How can a binder grip a surface where greasy side chains lie right beside charged and polar ones? The site studied here has that mixed character, with hydrophobic helical faces, an exposed strand edge and scattered acidic groups. It belongs to a bacterial type II toxin-antitoxin mRNA interferase toxin of the RelE/StbE family, and the binder is a nanobody. All structures and changes in binding come from computer prediction, not from experiment.

The target sequence is: MFTLVVPDQFLKTANKFFNRHPDLISQLIKIIEILINDPLHPSLQLHSLKGKFKGLSAIRLAYKYRITIIMQIEKKEITLIDIGSHNNIYR

The starting nanobody is: QVQLQESGGGLVQAGGSLRLSCAASRSIGGSFLVNWYRQPPGMQRELVATIIGEGTIEYADSVKGRFTISRDRARNTVYLQMNSLKPEDTGVYYCNAFAVTKGGVRLKTYWGQGTQVTVSS

The two are predicted to dock like this:
Amino acid sequence: MFTLVVPDQFLKTANKFFNRHPDLISQLIKIIEILINDPLHPSLQLHSLKGKFKGLSAIRLAYKYRITIIMQIEKKEITLIDIGSHNNIYR
Amino acid sequence: QVQLQESGGGLVQAGGSLRLSCAASRSIGGSFLVNWYRQPPGMQRELVATIIGEGTIEYADSVKGRFTISRDRARNTVYLQMNSLKPEDTGVYYCNAFAVTKGGVRLKTYWGQGTQVTVSS
Repeated sequence: MFTLVVPDQFLKTANKFFNRHPDLISQLIKIIEILINDPLHPSLQLHSLKGKFKGLSAIRLAYKYRITIIMQIEKKEITLIDIGSHNNIYR
Repeated sequence: QVQLQESGGGLVQAGGSLRLSCAASRSIGGSFLVNWYRQPPGMQRELVATIIGEGTIEYADSVKGRFTISRDRARNTVYLQMNSLKPEDTGVYYCNAFAVTKGGVRLKTYWGQGTQVTVSS
């Protein structure tokens, strides 16, 4: 099982995002449960980021939206970093 | 350690109201998500209502307009006001929280033991 690390900046970002997208809250809950139990589950569409985002990974929240994370397998920790549209979050 | 305890369940006639409480045994540092679930007889748990962060709220379509989730931070308690109850609302109601521990950023999951709600026709 993995531990999720939720920095204050992610809490602030999530509050703003879900205020605009309340219909995605139930999907976030599902994603949190999957991340804790099996962060490699195919439904997350986990992939590593490149370039200036090297060291980060992304998972799917919805068709247009991703969550960026840091996965530390040896510590069994996943840090939640950012949420945003696919086009904005990777720039 | 933190424990969640639900209360306020019981037997009520259709059309009636109940107010469920979910009390935390101590302050949960930064709550990220607080949820109410219900488990109808012979069925899986289903999400009923959620508060995320400081106040964005989402309800299941089946309860929207009839149920209201709210929070009293001073008492470390979350409420579910259930109005216009139907027999289909019968089940065990659970509160669930994802929150960080005091002095940290690690997310912990908390579940209550449940409270029975029975709505007679």

Numbering runs sequentially along each chain, without any antibody scheme. Changes are always made in the binder, and residues of the toxin are marked as the target's. At the start, CDR1, CDR2 and framework L47 lie against the target's helices, while CDR3 pairs with the strand that carries target L4 and V6.

Round 1 makes N35D in CDR1 and V105A in CDR3. N35 grazes target I29, while V105 rests on target V5 and shares a backbone hydrogen bond with target V6. The variant ranks far lower and has no reliable pose. A charge near a hydrophobic patch, or lost strand packing, could be responsible.

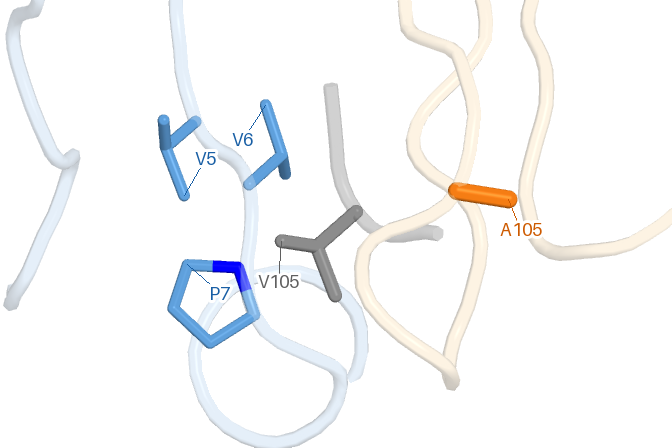
V105A is laid onto the earlier design's pose near target V5, V6 and P7, with the old side chain gray, the new one orange and target residues blue. Throughout, dashed lines are the polar contacts of just the one model drawn; the text follows the consensus of the predictions, so the two can differ.

Round 2 combines G53S in CDR2 with T109K in CDR3. The old residues only brush target N15 and I36, respectively. Predicted affinity is higher, and both changes are carried forward. S53 makes glancing contact with target L11 and N15, while K109 forms a salt bridge with target E33. That charge pair is the likelier explanation, though neither change is tested alone.

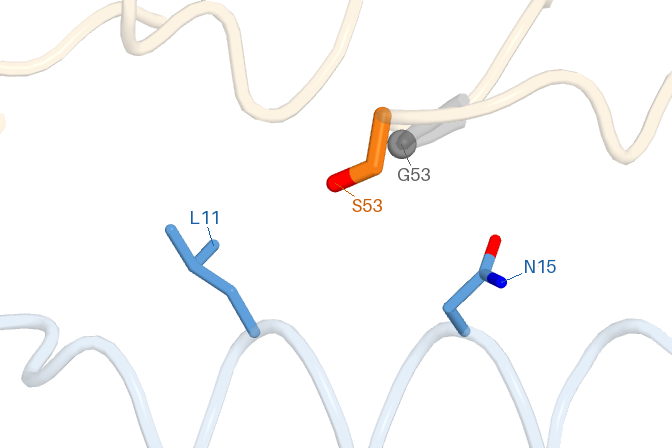
G53S is shown beside target L11 and N15.

Round 3 tries S53N, replacing the serine that skims target L11 and N15. The change is predicted to be tolerated, with no real gain, so serine stays. Asparagine makes the same faint contacts, suggesting that this position contributes little.

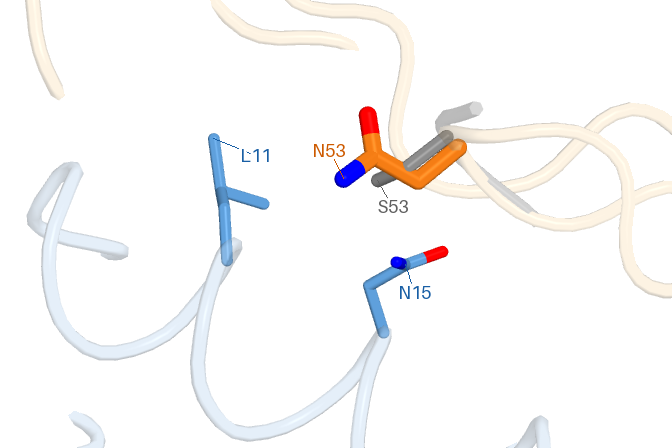
S53N is shown with target L11 and N15.

Round 4 brings N35L, S53R and R106Q. N35 and S53 touch the target only lightly, but R106 in CDR3 lies against target T3 and forms a salt bridge with target E77. The combination is predicted to weaken binding greatly. L35 now packs against target I29, while binder L33 and L47 lose it, and R53 remains peripheral. Q106 keeps target T3 but has no charge to pair with E77. Either the lost bridge or the disturbed packing may matter.

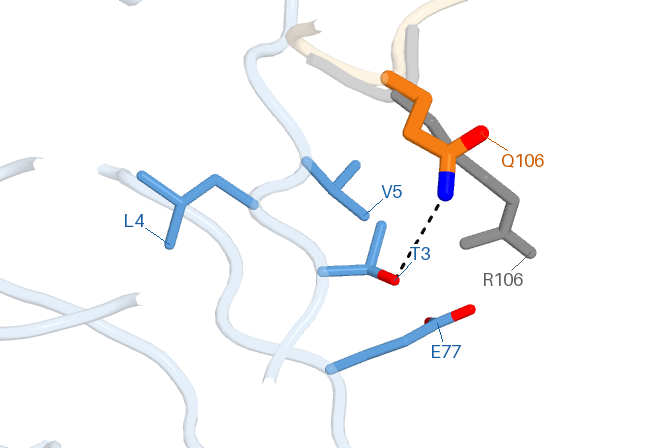
R106Q is shown with target T3, L4, V5 and E77.

Round 5 makes I52R in CDR2, where isoleucine nestles against target F18 and I25. Predicted affinity is much lower. The nanobody adopts a different pose, with R52 against target I36. A long, charged side chain probably cannot settle into the original hydrophobic patch.

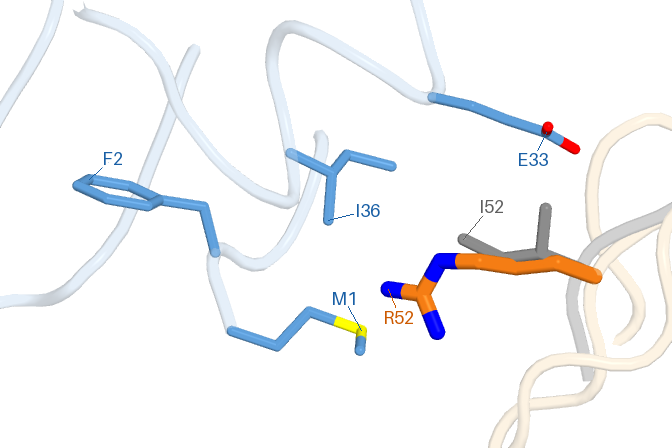
I52R is shown near target M1, F2, E33 and I36, with the old binder laid onto the new pose.

Round 6 pairs E58D with L107P. In CDR2, E58 contacts target D23 and I25 and hydrogen bonds to the backbone of target I25 and S26. In CDR3, L107 pairs backbones with target L4 and packs against target L4 and V6. The pair is predicted to be very damaging. The shorter D58 touches only target I25. P107 meets target T3 and L4, but the backbone bonds at both 107 and 105 disappear. Proline has no amide hydrogen to donate, so it plausibly disrupts the strand pairing.

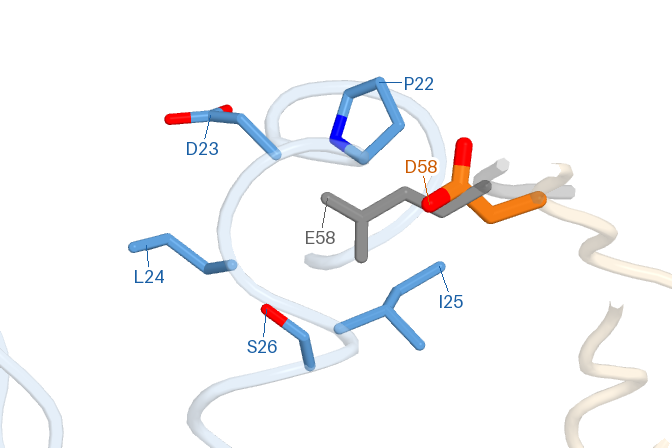
E58D is shown beside target residues P22 through S26.

Round 7 tests S53Y, again at the serine lightly touching target L11 and N15. It ranks about level with the best design so far and is not kept. The ring packs against target L11, K12 and N15, but binder L33 and T50 lose target I29, and T56 loses target F18. Gains and losses may cancel.

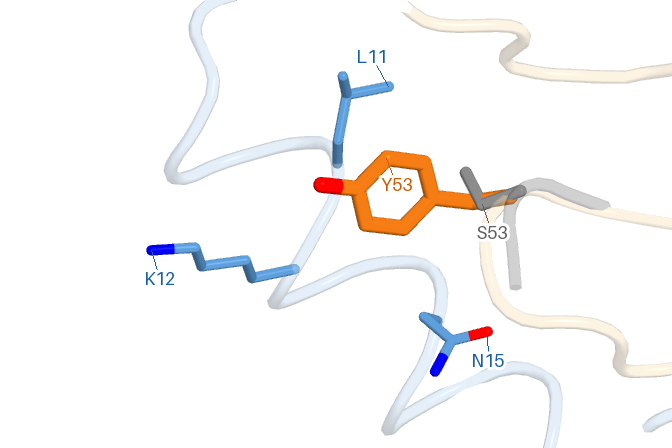
S53Y is shown with target L11, K12 and N15.

Round 8 introduces F32D, T50V and K109R. F32 in CDR1 sits among target F10, L11, A14, L28 and I32. T50 in CDR2 touches target I25 and I29, and K109 pairs with target E33. This design ranks lower. V50 and R109 preserve their predecessors' contacts, whereas D32 makes no stable contact. Taking an aromatic ring out of a hydrophobic pocket is the most likely cost.

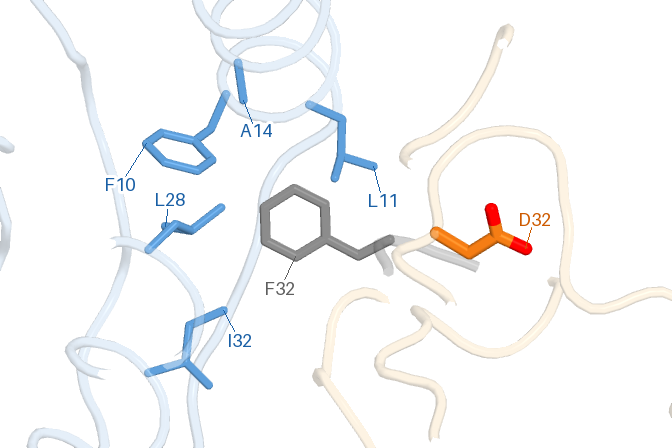
F32D is shown among target F10, L11, A14, L28 and I32.

Round 9 makes V105K, at the valine that packs on target V5 and bonds to the backbone of target V6. The change is predicted to strengthen binding and joins the best design so far. Lysine keeps the backbone bond and trades the V5 packing for a salt bridge with target D8, while binder V100 gains contact with target V6. Strand pairing uses the main chain, which seems to leave this side chain free to reach a nearby acid.

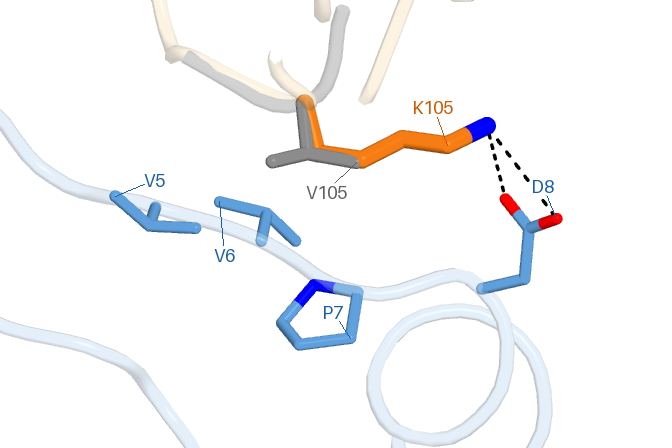
V105K is shown along target V5, V6, P7 and D8.

Round 10 applies F32V, I52S and L107G. The old residues occupy the pocket around target L11, lean on target F18, and cover target L4 and V6, respectively. The result ranks far lower, and no dependable pose emerges. Shrinking three hydrophobic side chains together probably removes too much buried surface.

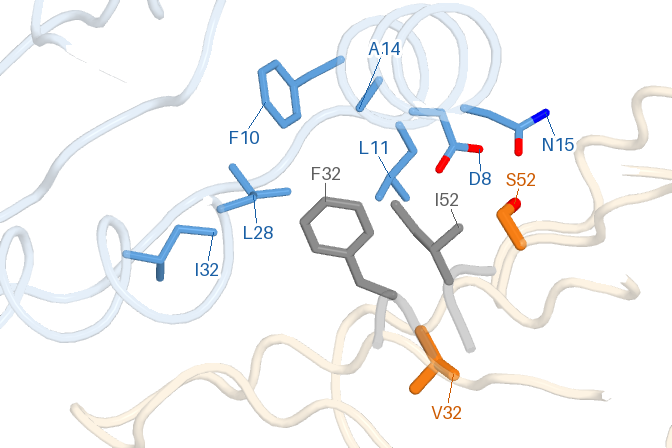
F32V and I52S are shown with target residues including F10, L11, A14, L28 and I32.

Round 11 combines E54T, R106F and L107M. E54 in CDR2 contacts target N15 and bonds to it through its own backbone. R106 bridges to target E77, and L107 lies on target L4 and V6. Predicted affinity is lower. T54 hydrogen bonds to target N19, F106 packs on target T3 and V5, and M107 additionally reaches target I32. However, the salt bridges to target E77 and D8 both vanish, which may outweigh these additions.

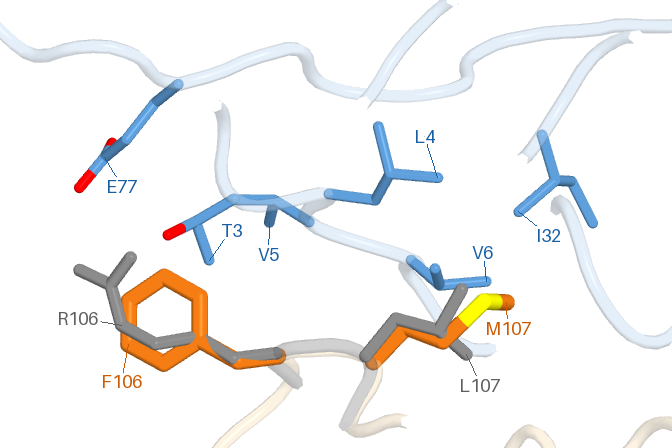
L107M and R106F are shown with target T3 through V6, I32 and E77.

Round 12 makes V100D and R106L in CDR3, where V100 packs against target V6 and R106 meets target T3 and E77. Together they are predicted to weaken binding sharply. D100 finds no lasting partner, and L106 touches target T3 and V5 without a salt bridge. Each change gives up a chemical match, so both may contribute.

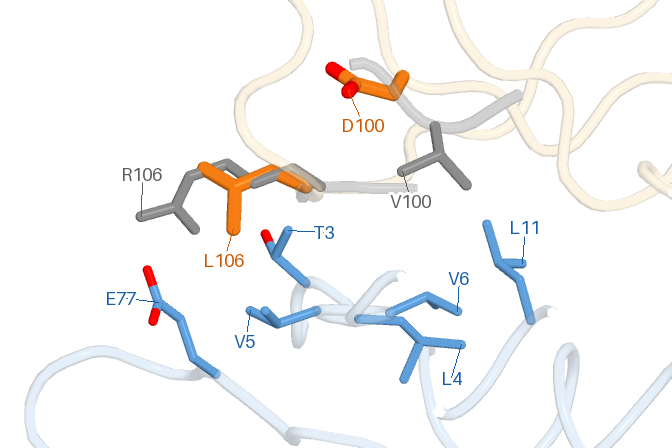
R106L and V100D are shown near target T3 through V6, L11 and E77.

Round 13 tests L107M alone, replacing the leucine on target L4 and V6. It ranks lower. Methionine keeps both packing partners and the backbone bond, and binder R106 even gains a hydrogen bond to target T3. The contacts do not explain the drop.

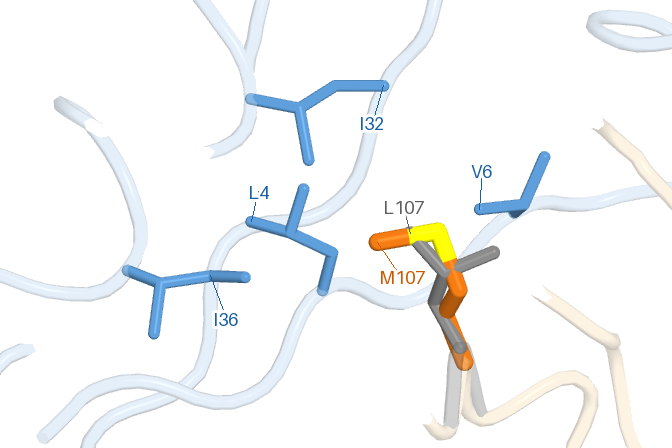
L107M is shown with target L4, V6, I32 and I36.

Round 14 brings L33F, T50I and V100K, whose old side chains rest on target I29, I25 and V6, respectively. Predicted affinity is much lower. F33 and I50 both spread further over the target helix around I25 and I29. K100 bonds to the backbone of target V6, touches target L11 and pairs with target D8, while K105 loses its bridge to that acid. The lysines may compete, and the larger side chains may crowd the helix.

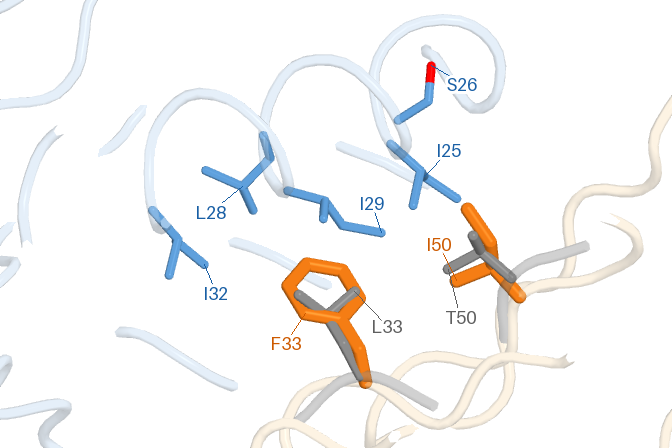
L33F and T50I are shown against target I25, S26, L28, I29 and I32.

Round 15 pairs K105I with L107I. K105 holds target D8 and the backbone of target V6, and L107 pairs with target L4 and touches target V6. The outcome is predicted to be severely damaging. I107 retains leucine's contacts, but I105 only packs on target V5, without the salt bridge or backbone bond. Valine supports that bond in the starting design, so branching at 105 is unlikely to be the whole explanation.

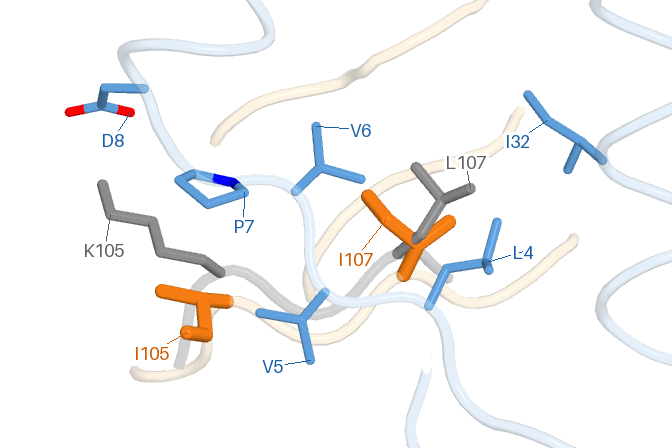
K105I and L107I are shown with target L4 through D8 and I32.

Round 16 tries L107Y at the leucine covering target L4 and V6. This is predicted to weaken binding. Tyrosine preserves the local contacts, but binder F32 loses target A14, L28 and I32 and gains target L80. The bulkier ring may unsettle packing in the neighboring pocket.

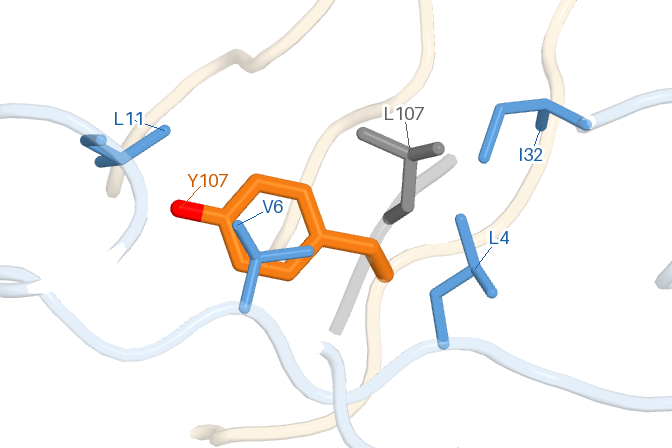
L107Y is shown with target L4, V6, L11 and I32.

Round 17 makes E58L and R106M. E58 touches target D23 and I25 and bonds to the backbone of target S26, while R106 engages target T3 and E77. The variant ranks far lower. L58 keeps only target I25, and M106 shifts to packing and backbone pairing with target L4. Losing two polar anchors is the likely cause.

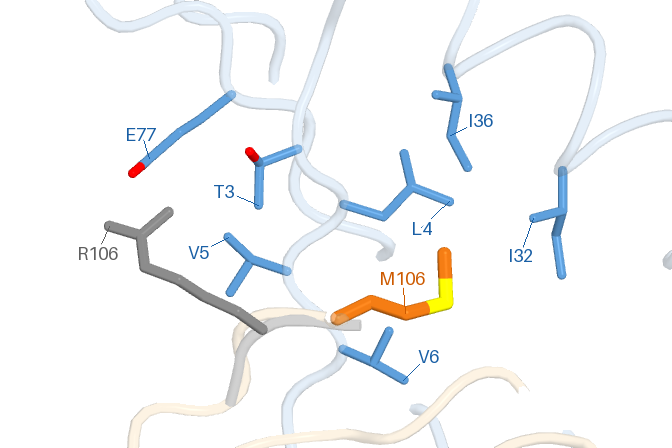
R106M is shown with target T3 through V6, I32, I36 and E77.

Round 18 combines E54S, F98Y and L107M. E54 contacts target N15, F98 in CDR3 packs against target I32, and L107 lies on target L4 and V6. The set is predicted to be advantageous, and all three changes are kept. S54 retains N15 and, like binder T56, hydrogen bonds to target N19. Y98 keeps I32 and adds packing and a hydrogen bond with target E33, while M107 also reaches target I32. Since L107M alone ranks lower, the gain presumably depends on one or both of its companions.

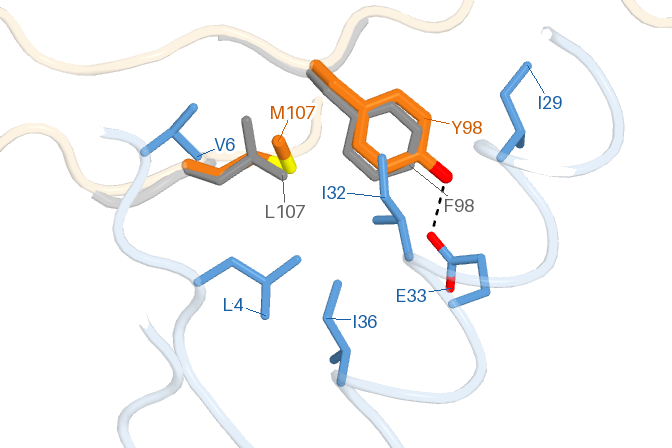
L107M and F98Y are shown with target L4, V6, I29, I32, E33 and I36.

This design is the best overall and ranks far higher than the start, with a confidently predicted interface. It carries G53S, E54S, F98Y, V105K, L107M and T109K.

Its sequence is: QVQLQESGGGLVQAGGSLRLSCAASRSIGGSFLVNWYRQPPGMQRELVATIISSGTIEYADSVKGRFTISRDRARNTVYLQMNSLKPEDTGVYYCNAYAVTKGGKRMKKYWGQGTQVTVSS

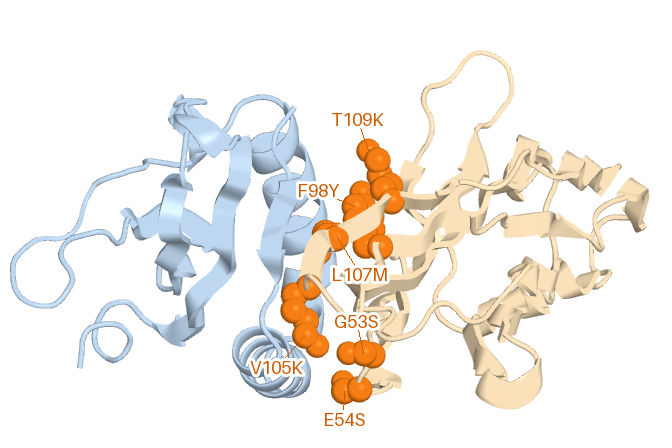
The whole final complex has the target in pale blue and the binder in pale orange, with side chains that differ from the start as orange spheres.

For this target, the predictions favor a hydrophobic center with well-placed polar partners around it. The center consists of binder F32 against target L11, A14 and L28, with L33, T50 and I52 covering target I25 and I29. CDR3 should keep its backbone pairing at 105 and 107, with V100 on target V6. Position 107 suits leucine, or methionine in the company of S54 and Y98.

Around this center, the predictions favor positive side chains at 105, 106 and 109, facing target D8, E77 and E33. They also favor a glutamate at 58 that reaches the target's helix backbone, and hydroxyl groups at 54 and 98 for target N19 and E33. Position 53 accepts several side chains. Of these preferences, the gain from K105 has the most direct support, since most others rest on grouped changes.

The predictions argue against charged or small residues at 32 and 52, charge at 100, proline or tyrosine at 107, and loss of the arginine at 106. Extra packing alone is an unreliable guide, because a new contact often comes at the expense of an existing one.